The binder covered a charged helical face of the Salmonella enterica tail fiber assembly protein and the loops beside it. It was an antibody Fv, with the heavy chain (HC) mainly on the helix and the light chain (LC) on the loops.

Target: MSYHHGMPFDPQNTDVKETDQFGRKYATRYCTGTGQRDVFPSPIHATEAARIKAQEISVAVSQIVIVQTRLLTSPKDTELNKYLEDWRRYLLEMYDINPANAPQQVGLWPKKPTEV

Starting Fv: VH: EVQLVESGGGLVQPGGSLRLSCAASGFTSSSGYMHWVRQSPGKGLEWVARIYLSYGDTRYADSVKGRFTISADTSKNTAYLQMNSLRAEDTAIYYCSRNELNLGKLLTYWGQGTLVTVSS VL: DIQMTQSPILLSASVGDRVTITCRASQDIDWALAWYQQRTNGSPRLLIYSASYLASGVPSRFSGSRSGTDFTLTISSLQPEDIADYYCQQIDSEPFTFGAGTKVEIK

Backbone model:
């Protein structure tokens, strides 16, 4: 069988991710041609896309409230204001996803903001 | 049919200004990302800027921050790149690109490009 | 900023050869890697997204793979129409940086 897949399992990478950025387990697949187990993110289909969208909107709303509260005592902190802007963008990115036509690969989904 | 058409390129002196336009057609949604990417013989492809249409927030490459401004008029399906304080190293073909919503933030569609030459 | 180190810069091969282009990311980008083809006087064309998925209309001789932060574009049997420049791009984190490009030619 001529099978092409994302990446063979790399035993030298001890940081092999078993979950994606949404807490979903990476799919594994046995390749009959090589006898190896491949680890890769599973596709996100419509029902799971709807669940992830709802989950991540809730996460974003919580983070926005938290960062706004932190800004009450540090209103001129430019990095914290940038972090708030990033969470507001993330909220709208998730809101704009239509689960019936959502990206199926996790790497195409919005990336959670990180605080500098 | 999806189409992106850049315009507004030309010859300009160092320190000058130029405004590029990217007219989009055939898209079923006014949401998503618009990007500018430039290409020069010395640097290849270089991502320049993007705007997220639903929020209007912008991001820029460090090489253009403070000099370039990306904007969009969603009622005209057009994105813009205002380029100020132009330098010789800004000489490039400028492409606009737009995502397909089901492919996330990916630069899926590309225009044909418009040439900007910055020379005395 | 994430650096994308692409090699080789120039690749000469014969029709029918298997050719391989690599990109290394300076940090983990998960699967957020795209490959583009650009023919002479043309615009970039998306070939591969999410490291390994073929874009619509792309011939099956193109494939992509990942090992950690190393990404590979493979053309299983080079054709004359594959003469082009090839670029990788990460879309994990802004700025969405490109590799320097690989020129593929027929010798």
């Amino acid at each position: 069988m001529s099978y092409h897949h994302g990446m063979p399992f790399d035993p030298q990478n001890t940081d092999v991710k078993e979950t994606d950025q949404f807490g979903r387990k990476y799919a594994t697949r046995y390749c009959t041609g090589t006898g190896q187990r491949d680890v890769f993110p599973s596709p996100i289909h419509a029902t799971e896309a709807a669940r992830i969208k709802a989950q991540e909107i809730s996460v974003a709303v919580s983070q926005i409230v938290i960062v706004q509260t932190r800004l009450l005592t540090s209103p001129k902190d430019t990095e914290l204001n940038k972090y708030l802007e990033d969470w507001r963008r993330y909220l709208l990115e998730m809101y704009d996803i239509n689960p019936a036509n959502a990206p199926q690969q996790v790497g195409l989904w919005p990336k959670k903001p990180t605080e500098v | 049919e999806v189409q992106l058409v850049e315009s507004g390129g030309g010859l300009v002196q160092p320190g000058g200004s130029l405004r590029l336009s990217c007219a989009a057609s055939g898209f079923t949604s006014s949401s998503g990302y618009m990007h500018w990417v430039r290409q020069s013989p010395g640097k290849g492809l270089e991502w320049v800027a993007r705007i997220y249409l639903s929020y209007g927030d912008t991001r820029y490459a460090d090489s253009v921050k403070g000099r370039f401004t990306i904007s969009a008029d969603t009622s005209k399906n057009t994105a813009y790149l205002q380029m100020n304080s132009l330098r010789a190293e800004d000489t490039a073909i400028y492409y606009c690109s737009r995502n397909e919503l089901n492919l996330g933030k990916l630069l899926t569609y590309w225009g044909q490009g418009t040439l900007v030459t910055v020379s005395s | 900023d994430i650096q994308m180190t692409q090699s080789p810069i120039l690749l000469s091969a014969s029709v029918g050869d298997r050719v391989t282009i690599t990109c290394r990311a300076s940090q983990d980008i998960d699967w957020a890697l795209a490959w583009y083809q650009q023919r002479t006087n043309g615009s970039p064309r998306l070939l591969i997204y999410s490291a390994s998925y073929l874009a619509s209309g792309v011939p099956s001789r193109f494939s992509g793979s990942r090992s950690g932060t190393d990404f590979t574009l493979t053309i299983s049997s080079l054709q004359p129409e594959d003469i082009a420049d090839y670029y990788c791009q990460q879309i994990d984190s802004e700025p969405f940086t490109f590799g320097a490009g690989t020129k593929v030619e027929i010798k």

The structures and binding changes all came from computation, and none was measured. Numbering is sequential along each chain, and residues without HC or LC belong to the target. Each mutant was built on, and compared with, the best so far, called the working design.

The first mutant combined HC K105R with LC W31F. The CDR-H3 lysine had grazed L108 and K111, and the CDR-L1 tryptophan had rested on F40 and P41. Predicted binding improved, and both swaps were kept. In a shifted pose, the arginine also brushed W109 and P110, while the phenylalanine added Y26 and V39, perhaps because a smaller ring fitted better.

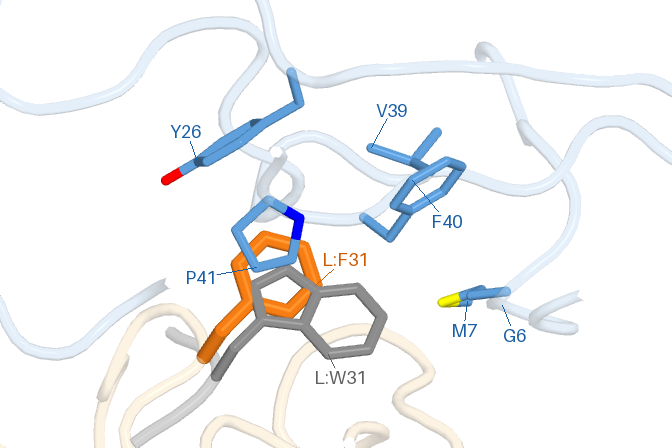
LC W31F near Y26, V39, F40 and P41, with the old side chain gray, the new one orange and the target blue. These views use one predicted model apiece and draw its polar contacts as dashes; the text counts only contacts that most of the models share.

HC Y33W/R50Y came with LC Y53N/D92A. HC Y33 had hydrogen-bonded to R89 and E93, HC R50 had sat near R89, LC Y53 had bonded to the P41 backbone, and LC D92 had paired with K111. The modelled interface deteriorated sharply. Those hydrogen bonds and the salt bridge vanished, probably outweighing any relief from separating two arginines.

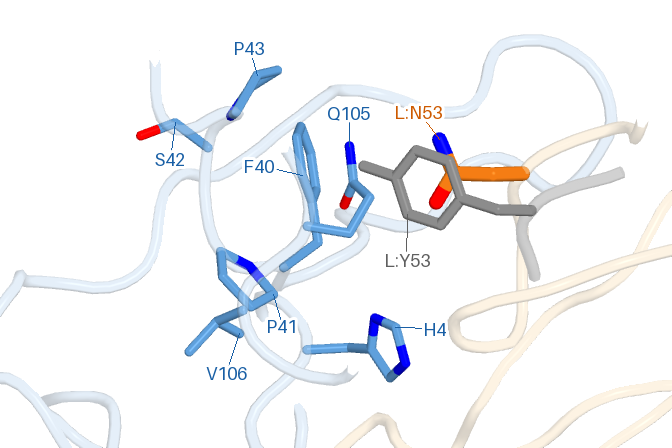
LC Y53N near P41, Q105 and V106.

HC Y33W with LC D92F again replaced the partners of R89, E93 and K111. This was predicted to be very damaging. Tryptophan bonded to E93 but not R89, and phenylalanine kept only a backbone bond to K111. Larger rings apparently could not replace the missing polar contacts.

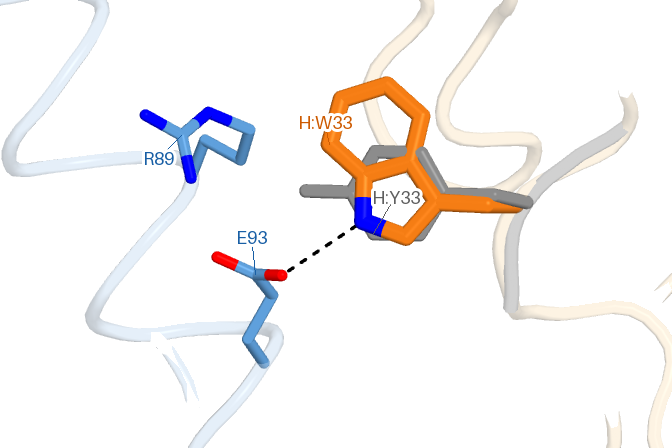
HC Y33W beside R89 and E93.

Next came HC G32A/D57Y/L101I/L103G. HC G32 had no steady contact, HC D57 in CDR-H2 had paired with R89, HC L101 had made a backbone bond to Q105, and HC L103 had touched I97. The set was predicted to be advantageous and became the working design. Tyrosine lay across E85, R89 and L92, isoleucine packed against D96 and I97, and the new alanine and glycine touched little or nothing. Broader packing may have helped, though no swap could be credited alone.

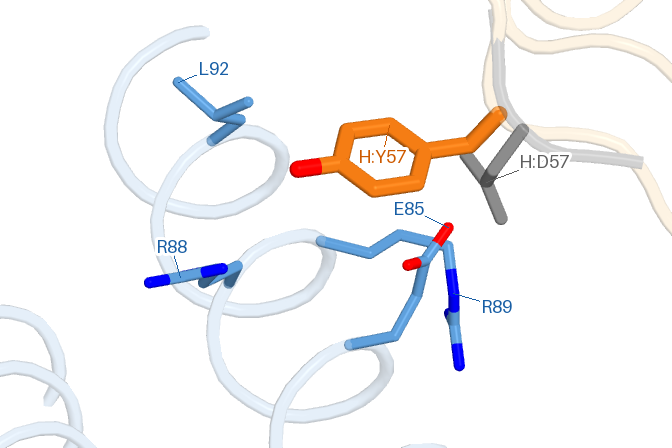
HC D57Y near E85, R89 and L92.

HC Y57E/G104L with LC D28S/D92E replaced that tyrosine, a glycine skimming P103 and L108, and the aspartates paired with K17 and K111. Predicted binding fell steeply. The glutamates bridged to R89 and K111, and leucine reached E93, but the K17 pairing disappeared and HC Y52 let go of L92. Those losses in a shifted pose probably outweighed the gains.

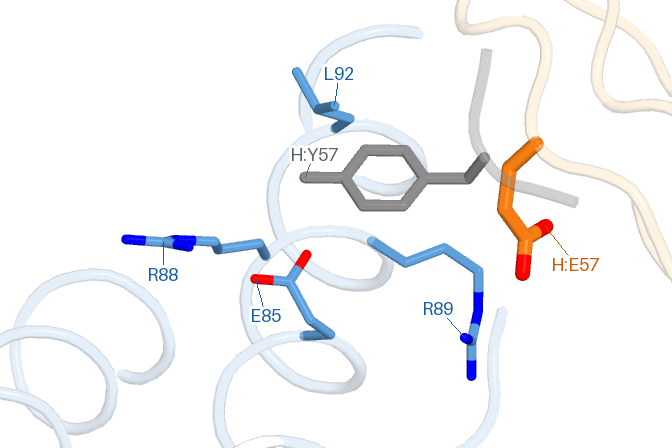
HC Y57E near E85, R89 and L92.

HC Y57E was also tried with LC D28E/D30V/F31M, in CDR-L1 positions that had held K17, Y26, F40 and P41. The modelled interface deteriorated. HC E57 paired with R89 but sat near the like-charged D86. Valine packed on V39 and P41, methionine kept only P41, and LC E28 missed K17, suggesting that charge alone was insufficient there.

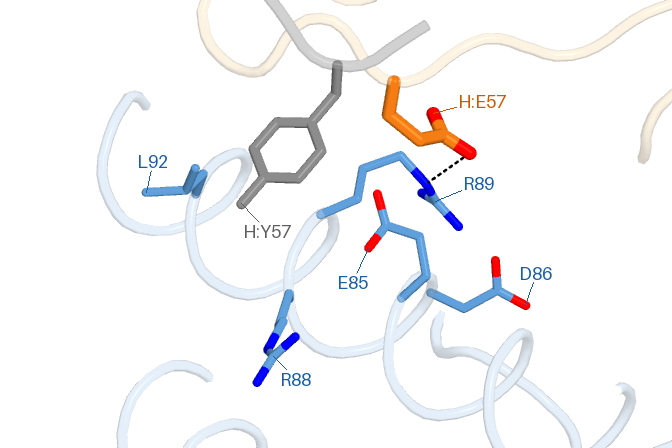
HC Y57E among E85, D86 and R89.

In HC Y52N/Y55W/G104A/R105M, the two CDR-H2 tyrosines had gripped L92 and D96, the glycine had skimmed L108, and the arginine had bonded to backbone from G107 to W109. Predicted binding was greatly reduced. Tryptophan held L92, Y95 and D96 and alanine met L108, but asparagine and methionine hardly reached the target, likely removing two anchors.

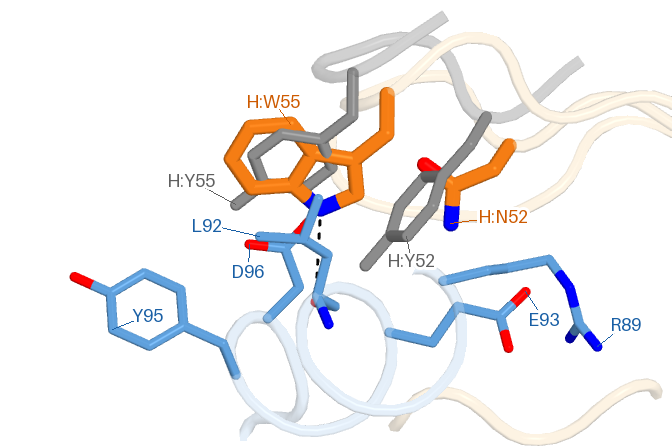
HC Y52N/Y55W near L92, E93, Y95 and D96.

HC Y33K joined LC F31Y/Y49D/I91A. HC Y33 had bonded to E93, LC F31 had covered Y26, F40 and P41, framework residue LC Y49 had packed against Q105 and L108, and LC I91 had grazed L108. The combination was predicted to be severely damaging. LC Y31 retained Y26 and P41, but the other three made little or no contact. Trading rings for charges probably cost useful packing.

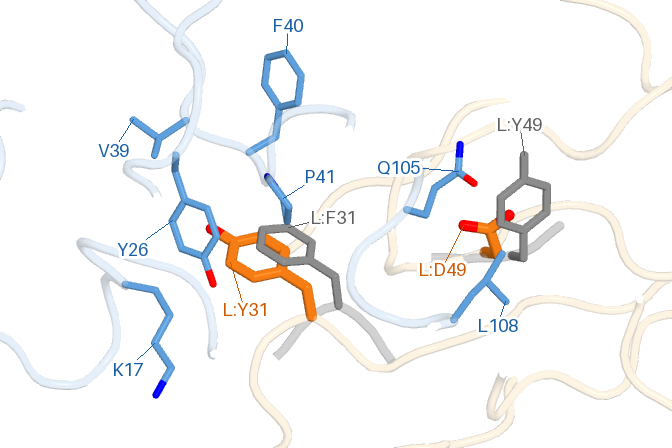
LC F31Y/Y49D near Y26, P41, Q105 and L108.

HC Y57D/I101L/G103N with LC F31Y altered residues facing R89, I97, P103 and Y26, respectively. The modelled interface worsened greatly. Aspartate regained the R89 salt bridge but left E85 and L92, while leucine kept its packing and asparagine stayed peripheral. LC Y31 even gained hydrogen bonds to N13 and the V39 backbone, so the contacts did not explain so large a drop.

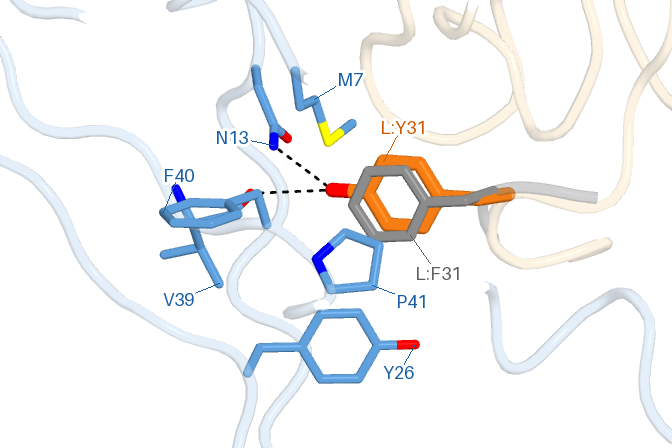
LC F31Y near M7, N13, Y26 and V39.

HC Y57L alone replaced the ring spanning E85, R89 and L92. It was predicted to be tolerated, with about the same binding, and tyrosine stayed. Leucine packed only against R89, suggesting that the ring's wider reach was dispensable.

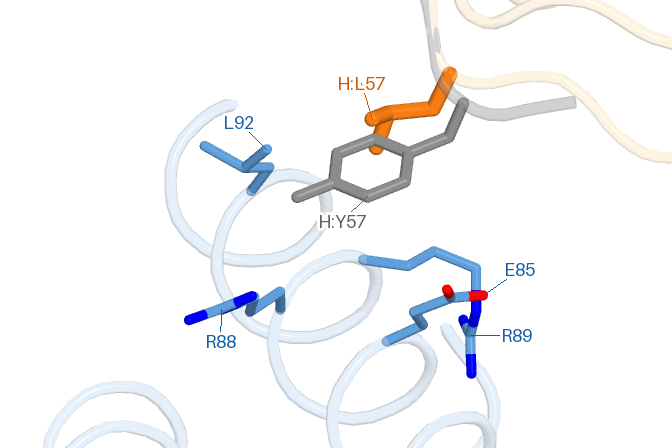
HC Y57L near E85, R89 and L92.

HC N99H changed a CDR-H3 residue with no steady target contact. Predicted binding improved, and histidine entered the working design. It made no steady contact either, but HC Y33 bonded to R89, and HC R50 and HC Y52 packed against that arginine. The effect was presumably indirect, through the arrangement of the loops.

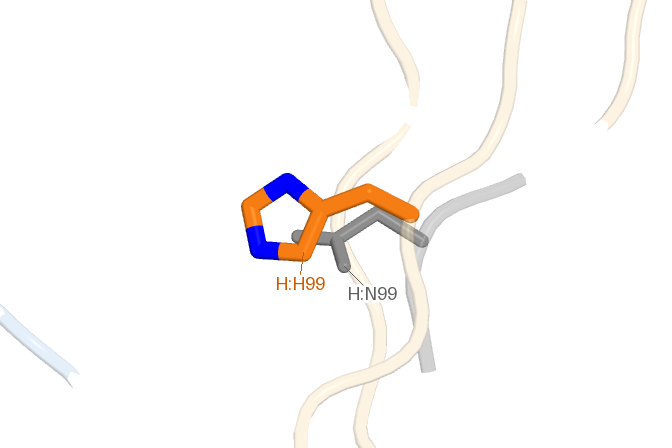
HC N99H, with no target residue close enough to draw.

HC R59E/I101N replaced the salt-bridge partner of D86 and the isoleucine lying on E93, D96 and I97. The pair was predicted to be damaging. Glutamate bridged to K82 and R89 but faced D86, and asparagine gave up the packing. Either could have contributed, as could the loss of the recent R89 contacts.

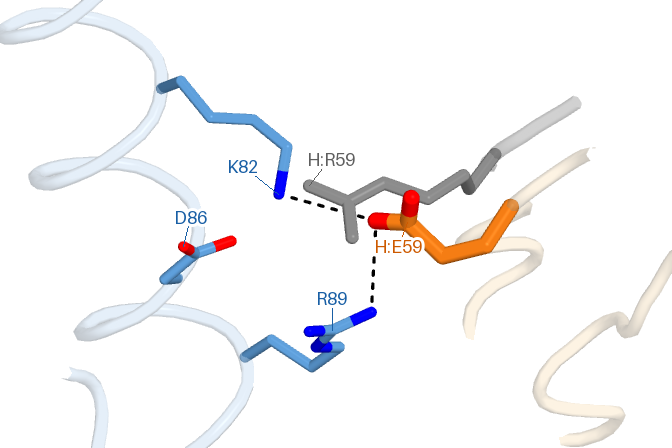
HC R59E among K82, D86 and R89.

HC S31G/G104R changed a CDR-H1 serine bonded to D96 and the glycine near P103 and L108. Predicted binding dropped heavily. The D96 bond went, and arginine merely brushed A100 and N101. Its bulk may have disturbed CDR-H3.

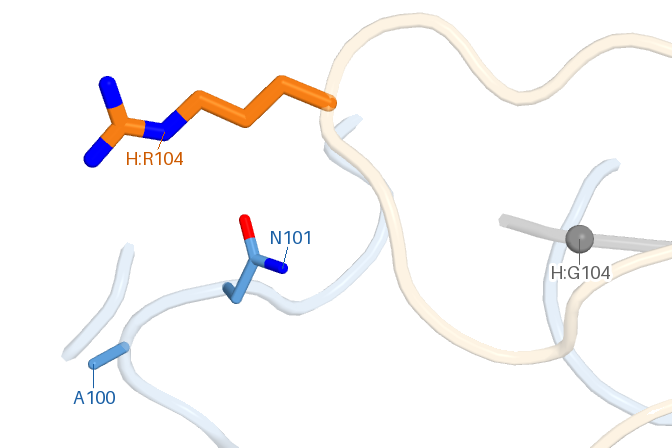
HC G104R near A100 and N101, with the old binder laid onto the new pose.

HC Y52M/Y57E/R59L/N102V changed three residues lining the helix from E85 to D96, plus an asparagine bonded to the D96 and N98 backbone. The swaps were predicted to be highly damaging. No reliable binding pose emerged, so the new contacts were unknown; plausibly too many anchors went at once.

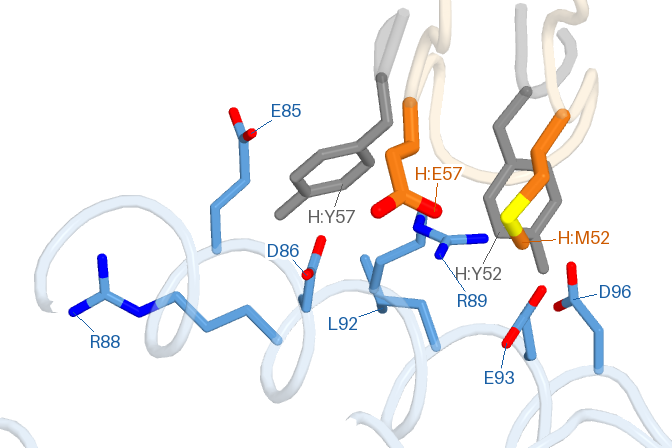
HC Y52M/Y57E near R89, L92, E93 and D96, laid onto the earlier design's pose.

HC R105E with LC S52P replaced the arginine lying along G107 to P110 and a CDR-L2 serine touching M7. Predicted binding was reduced. Glutamate only grazed L108 and proline lost M7. The shorter, acidic side chain probably suited that backbone less well.

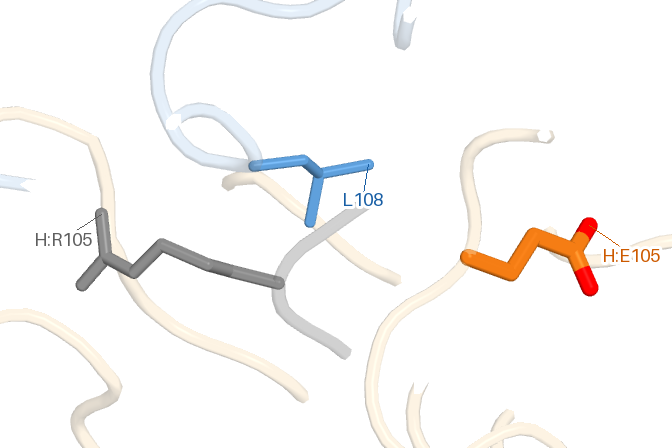
HC R105E near L108, with the old binder laid onto the new pose.

The best design overall carried HC G32A/D57Y/N99H/L101I/L103G/K105R and LC W31F. Its interface was confidently modelled, and its predicted binding was much improved over the start.

Final Fv: VH: EVQLVESGGGLVQPGGSLRLSCAASGFTSSSAYMHWVRQSPGKGLEWVARIYLSYGYTRYADSVKGRFTISADTSKNTAYLQMNSLRAEDTAIYYCSRHEINGGRLLTYWGQGTLVTVSS VL: DIQMTQSPILLSASVGDRVTITCRASQDIDFALAWYQQRTNGSPRLLIYSASYLASGVPSRFSGSRSGTDFTLTISSLQPEDIADYYCQQIDSEPFTFGAGTKVEIK

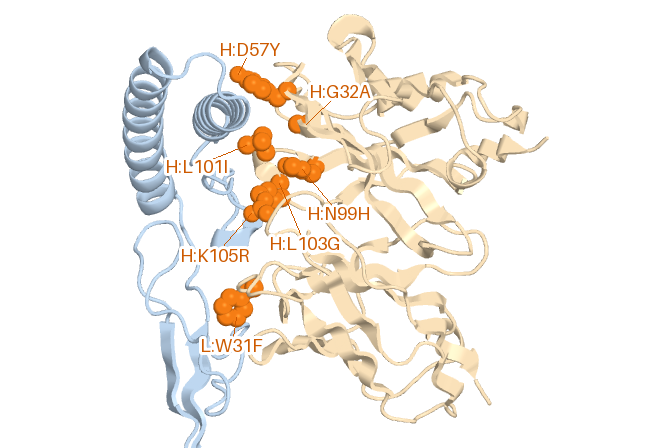
The final complex, with the target pale blue, the binder pale orange and changed side chains as orange spheres.

For this target, the predictions favor tyrosines at HC 33, 52 and 55, which both pack and hydrogen-bond along R89, L92, E93 and D96, with tyrosine or leucine at HC 57. They favor HC S31 on D96, HC R59 opposite D86, HC H99 in support, HC I101 and HC N102 around I97, and HC R105 along G107 to P110. On the loops, they favor LC F31 against Y26 and P41, LC Y49 on L108, and aspartates at LC 28 and 92 for K17 and K111. They argue against acids at HC 57, anything larger than glycine at HC 104, tryptophan at HC 33 and tyrosine at LC 31, although each was tested only alongside other swaps.